Side-chain changes in a nanobody modelled against a STAS-like domain

The starting design was a nanobody of 119 residues that met its target, a STAS-like domain-containing protein from Bacteroidaceae, mainly through CDR3. Residues are numbered sequentially along each chain, not by an antibody scheme.

Target: MVTVKIKDVLNGRNYPEGGTMLFSIIKDAMNSNQTVSIDMEDVDSFPTMFMNTSFGSLIDLFGLDTTKQALRFQNIKKAQIERIRKYFNDYKSLID

Starting design: QVQLVESGGGLVQAGGSLRLSCAASGSGGSSQAMGWYRQAPGKQRELVAAITGPKKIEYADSVKGRFTISRDNAKNTVYLQMNSLKPGDTAVYYCNLEGIFEGILIEYWGQGTQVTVSS

Folding the sequences together gives this model.
């Protein structure tokens, strides 16, 4: 299992840069048959642009179900859970 | 929100036993797997034991036959009975709860409890 802190991914990076870095970290872990624990500690904003360049790119590469099953979230607020759920549901609608 | 509180760690001589407890409070979602991980200094956190379903229990090869995981669903508590302890079992032991909340896998971790096994 690989753990990644989103605040560290975004430190000194804009959302597209952070999203691309997160994509690379998760892609490498998934190619090594590892799950990823995403630590949301001290993360205030989780915009669609960040999710497009990270989760969206992973879904394009591995598919929605495989991506969802590789990810675990910790230190996450209810509002953030709802945004991520909505993102995955909206993405599913786009690829159907 | 889920909070996990571990207890039962401590110092024990090799060959001894400890029983860890982890009480979960709050809502963890619609499906819940509970288990124990451990982390020694400078090492990665590793699975020790997990209950992932009514009849699905996993153990790390290094603890099979010595450790037993159990669960009290009424108390939302998981236990780890650790027998025949070895110095190599020295680590911080973390309780883990994994649930599905609105289709998303959510992980909860306790603060950890130290287990030290002296030779």
């Amino acid at each position: 299992m690989v753990t990644v802190k989103i605040k560290d991914v975004l430190n000194g990076r804009n959302y597209p840069e952070g999203g691309t870095m997160l994509f690379s970290i998760i892609k490498d872990a998934m190619n090594s048959n590892q799950t990823v624990s995403i630590d949301m500690e001290d993360v205030d904003s989780f915009p669609t642009m960040f999710m497009n360049t990270s989760f969206g790119s992973l879904i394009d590469l591995f598919g929605l179900d495989t991506t969802k099953q590789a990810l675990r979230f910790q230190n996450i607020k209810k509002a953030q859970i709802e945004r991520i759920r909505k993102y995955f549901n909206d993405y599913k609608s786009l690829i159907d | 929100q889920v909070q996990l509180v571990e207890s039962g760690g401590g110092l024990v001589q090799a060959g001894g036993s400890l029983r860890l407890s982890c009480a979960a409070s709050g809502s963890g979602g619609s499906s819940q797997a509970m288990g124990w991980y451990r982390q020694a200094p400078g090492k990665q956190r590793e699975l020790v034991a997990a209950i992932t379903g009514p009849k699905k229990i996993e153990y790390a090869d290094s603890v099979k036959g010595r450790f037993t995981i159990s669960r009290d669903n009424a108390k939302n508590t998981v236990y780890l009975q650790m027998n025949s302890l070895k110095p190599g079992d020295t680590a911080v032991y973390y309780c883990n709860l994994e649930g599905i909340f609105e289709g998303i896998l959510i992980e909860y971790w306790g603060q950890g409890t130290q287990v030290t096994v002296s030779s």

CDR3 ran alongside a target strand, with binder L105 and E107 forming backbone hydrogen bonds to target F73 and binder E98 forming a salt bridge with target R72. Binder F101, E102 and I104 faced the helix bearing target I81, R85 and F88, while framework residues Y37 and W109 rested against target M1. All structures here were modelled, and every verdict on binding was a prediction drawn from the modelled interface, not a measurement. Each step changed the binder and was compared with the parent, the best design up to that point.

Step 1. I104F enlarged a CDR3 side chain that lay against target F73, R85 and F88. On this prediction, the change would make binding weaker. The ring kept those neighbours and also reached target K68, I81 and I84, while binder W109 lost touch with target M1. The wider reach did not explain the decline, although a bulky ring may have shifted the binder's seating. The isoleucine was retained.

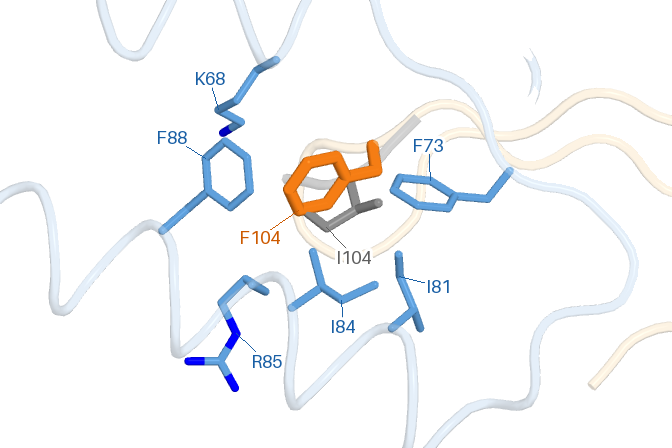
Binder I104F among target K68, F73, I81, I84, R85 and F88, with the old side chain gray, the new one orange and target residues blue. Throughout, dashed lines are the polar contacts of just the one model drawn; the description keeps to bonds found in a majority of the models.

Step 2. E98Y/E102D altered two binder glutamates: E98, paired with target R72, and E102, paired with target R85 but also near the like charge of target E82. Binding was expected to fall sharply relative to the parent. The variant could not be placed reliably on the target and was discarded. Tyrosine removed a charge and aspartate shortened one's reach, so either could have been responsible.

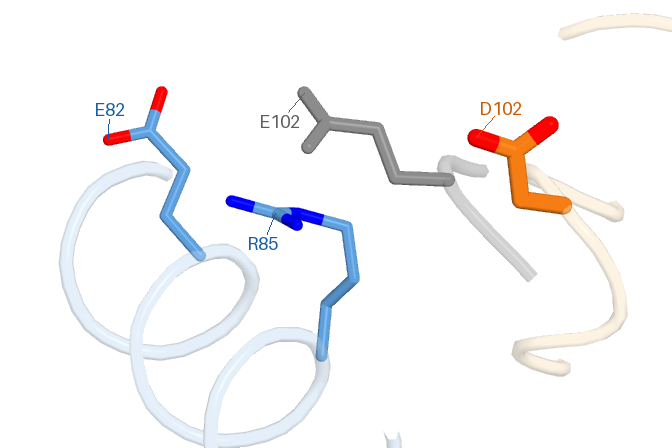
E102D laid onto the parent's pose, beside target E82 and R85.

Step 3. E107Q neutralised a binder residue that hydrogen-bonded to target S37, lay against R72 and paired with the backbone of F73. The parent was predicted to be outperformed as a binder. Glutamine preserved all these interactions, so the contacts offered no clear reason for the gain, though they suggested that an amide could do this job without a charge. The variant became the parent.

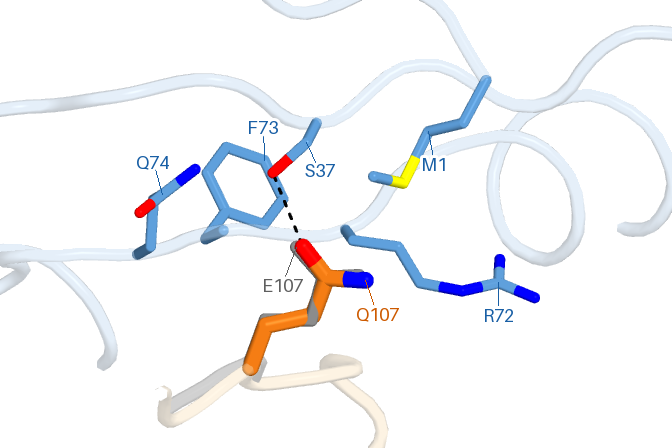
E107Q with target M1, S37, R72, F73 and Q74.

Step 4. E102K reversed the charge of the binder residue lying between target E82 and R85. It seemed to leave predicted affinity far lower. No dependable arrangement of the complex emerged, and the change was dropped. Lysine might have complemented E82, but it probably suffered from the nearby positive charge of R85.

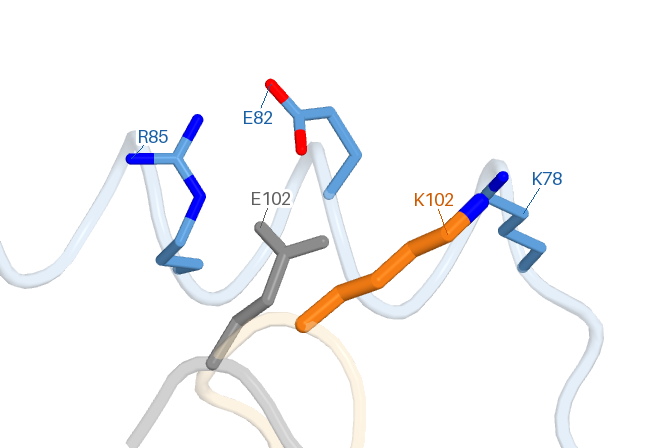
E102K laid onto the parent's pose, near target K78, E82 and R85.

Step 5. F101Y added a hydroxyl to the binder ring that rested on target I81. In computed binding, the variant was essentially unchanged. Tyrosine kept the I81 contact and also touched target K78, but the hydroxyl apparently added little. The parent stood.

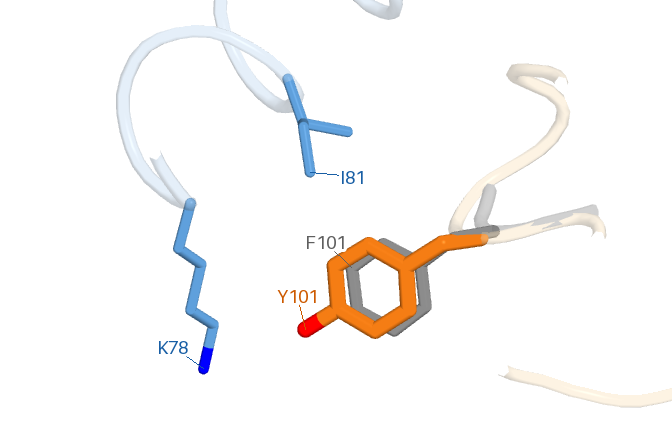
F101Y beside target K78 and I81.

Step 6. E98W put a large aromatic residue in place of the binder's salt-bridge partner for target R72. The predicted verdict was strongly destabilising for binding. The model gave no trustworthy placement, and the variant was set aside. Tryptophan can stack against arginine, but here it evidently could not substitute for the charge pair, or was too large for the space.

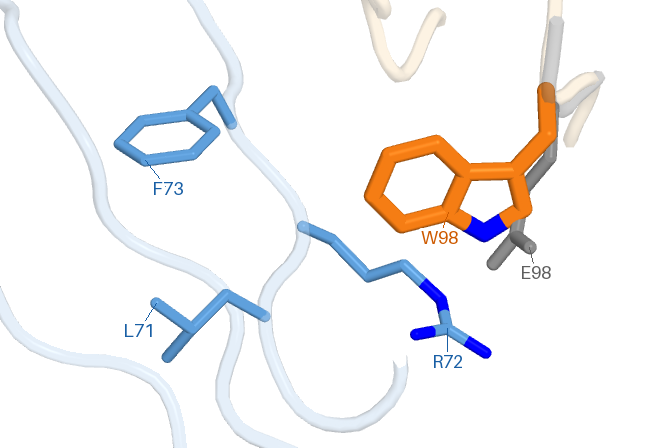
E98W laid onto the parent's pose, with target L71, R72 and F73.

Step 7. I106S introduced a small polar residue where the binder's isoleucine nestled against target I76 and I81. The calculation indicated that this would make binding much weaker. The position of the binder became uncertain, plausibly because serine left a hydrophobic patch uncovered. The isoleucine stayed.

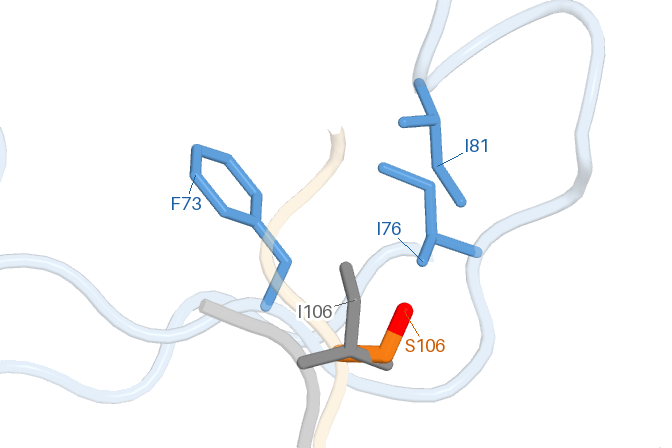
I106S laid onto the parent's pose, near target F73, I76 and I81.

Step 8. E98N/I104V shortened both the binder's partner for target R72 and the isoleucine that, in this parent, touched target F73, I81, R85 and F88. With both changes in place, binding was expected to decrease. N98 only grazed R72, and V104 met I84 but no longer reached F88. New contacts from binder L105 to target Q69 and binder W109 to target Q74 apparently did not compensate. The lost salt bridge and the smaller hydrophobic group were both plausible causes, and neither change was kept.

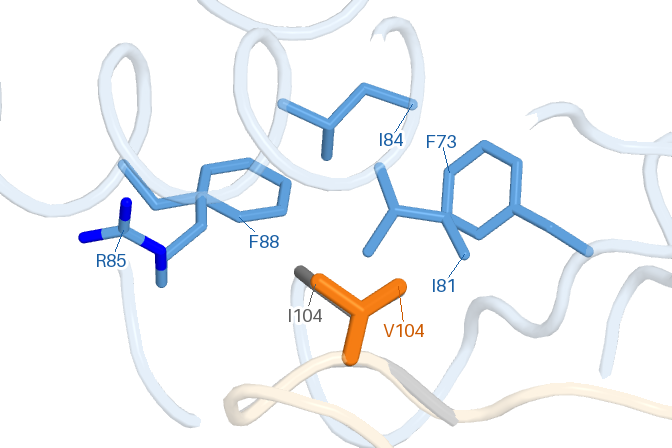
I104V among target F73, I81, I84, R85 and F88.

Step 9. I106V trimmed a methyl group from the binder residue facing target I76 and I81. The parent was predicted to be roughly matched. Valine still touched both isoleucines, which suggested, given the serine result, that hydrophobic character mattered more than exact length. The parent was retained.

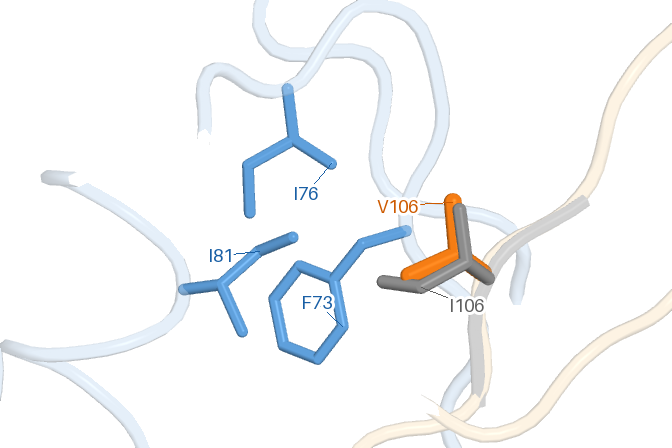
I106V with target F73, I76 and I81.

Step 10. E98K reversed the charge on the binder's side of the salt bridge with target R72. Modelled affinity appeared to end up far lower. No convincing complex was obtained, as might be expected of a lysine facing an arginine, and the change was rejected. Every variant lacking E98 had now fared worse, consistent with a need for an acid there.

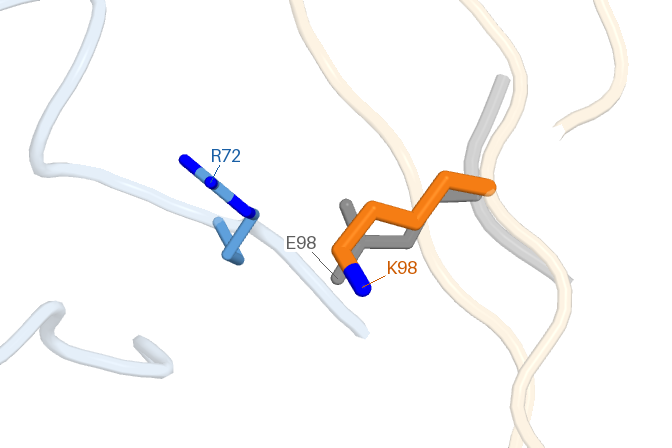
E98K next to target R72.

Step 11. I106D brought a carboxylate to the binder position that covered target I76 and I81. In terms of predicted binding, the variant was severely impaired. Its placement was unresolved, probably because burying a charge against two aliphatic side chains is costly. It was not carried forward.

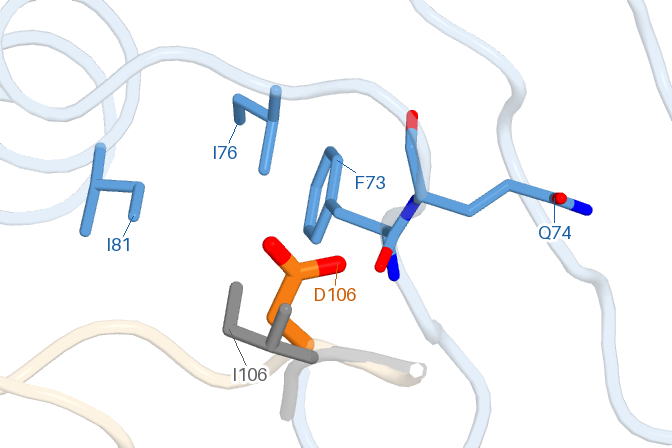
I106D laid onto the parent's pose, near target F73, Q74, I76 and I81.

Step 12. L105I moved the branch point of a binder residue that lay against target R72 and hydrogen-bonded to F73 through its backbone. The change was computed to be stabilising for binding. The contacts remained the same, but β-branched residues favour extended backbones, so isoleucine may have steadied the pairing with the target strand. This variant, which also carried Q107, became the parent.

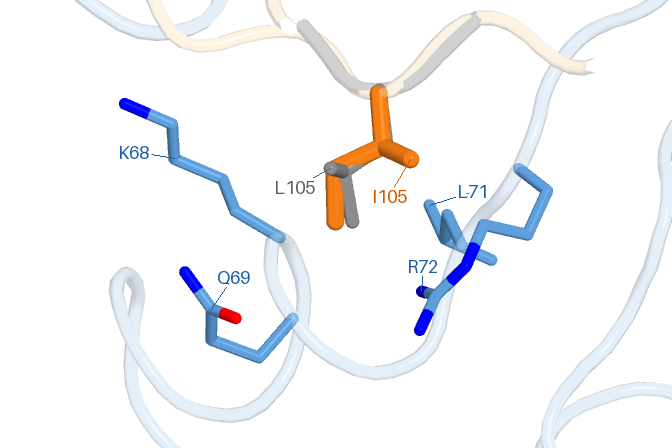
L105I alongside target K68, Q69, L71 and R72.

Step 13. I104E placed an acid at the binder position surrounded by target F73, I81, R85 and F88. According to the prediction, this would weaken binding greatly. The binder found no well-defined position, and the change was abandoned. Any attraction to R85 was presumably outweighed by the cost of a charge in a largely hydrophobic pocket.

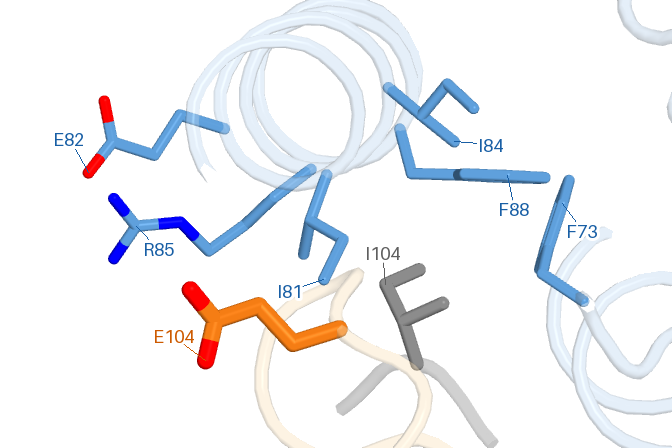
I104E among target F73, I81, E82, I84, R85 and F88.

Step 14. F101I/E102L made adjacent binder residues aliphatic. In this parent, F101 touched target K78 and I81, and E102 still paired with R85 close to E82. Binding was expected to increase. I101 kept the I81 contact, L102 lay across I81, E82 and R85, and binder I104 exchanged R85 for I84. Unlike aspartate or lysine, leucine could cover the nonpolar parts of these side chains without repelling either charge, though the gain could not be assigned to one change. Both passed into the new parent.

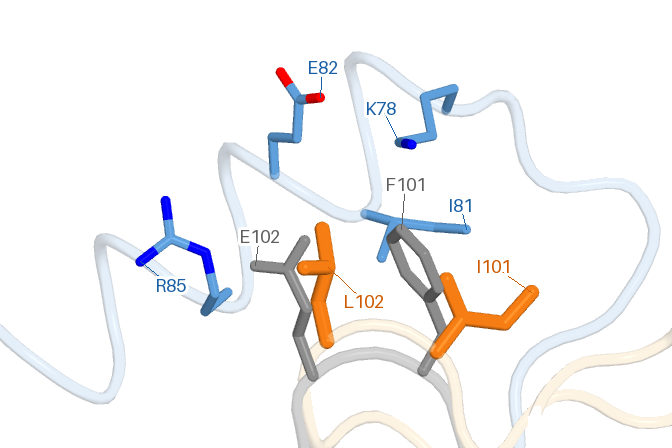
F101I/E102L with target K78, I81, E82 and R85.

Step 15. G103P constrained the CDR3 backbone at a glycine that only brushed target K68. The parent was predicted to remain the better binder. Proline met target K68, R85 and F88, and binder I101 and I104 gained contact with R85. However, L102 lost its packing against I81, E82 and R85, making a backbone hydrogen bond to R85 instead. The rigid ring had probably reshaped the loop at L102's expense, and glycine was kept.

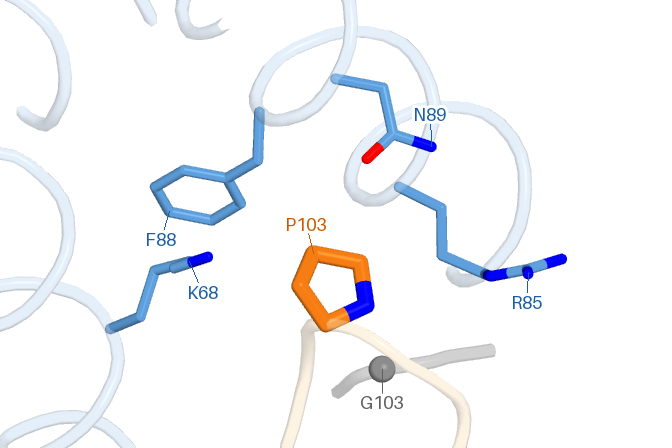
G103P near target K68, R85, F88 and N89.

Step 16. I104L/I106V varied two binder isoleucines, the first touching target F73, I81, I84 and F88, the second I76 and I81. Predicted affinity seemed to stay about where it was. L104 kept the same neighbours, whereas V106 held only I76. These modest aliphatic exchanges appeared to be tolerated together, but did not displace the parent.

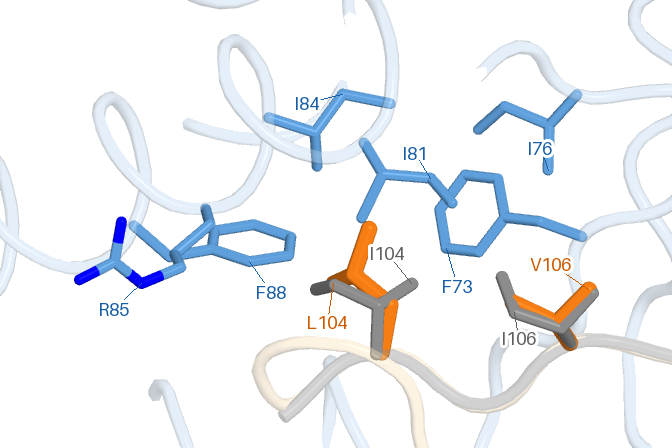
I104L/I106V with target F73, I76, I81, I84, R85 and F88.

The best design overall was that of step 14, carrying F101I/E102L/L105I/E107Q. It was predicted to bind far better than the starting design, although confidence in its modelled interface was only moderate.

Final design: QVQLVESGGGLVQAGGSLRLSCAASGSGGSSQAMGWYRQAPGKQRELVAAITGPKKIEYADSVKGRFTISRDNAKNTVYLQMNSLKPGDTAVYYCNLEGIILGIIIQYWGQGTQVTVSS

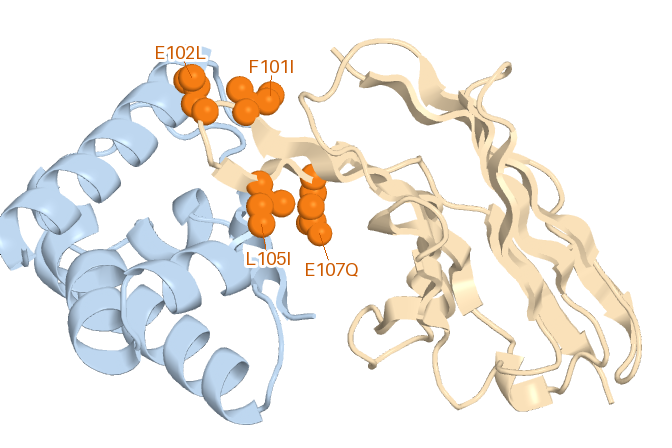
The final complex, with the target pale blue, the binder pale orange and the side chains that differ from the start as orange spheres.

For this target, the predictions favoured a CDR3 that paired with the strand at target F73 and laid aliphatic side chains against the neighbouring helix. Along the strand, they favoured glutamate at binder position 98 opposite target R72, isoleucine at 105 and neutral glutamine at 107 beside target S37. The hydrophobic surface of target F73, I76, I81, I84 and F88 was best served by isoleucine at binder 104 and 106, with valine tolerated at 106 and, in its company, leucine at 104. Isoleucine at 101 and leucine at 102 were favoured as a pair, with glycine at 103. The predictions argued against replacing the acid at 98, against lysine at 102 or proline at 103, against an aromatic ring or an acid at 104, and against polar or charged side chains at 106.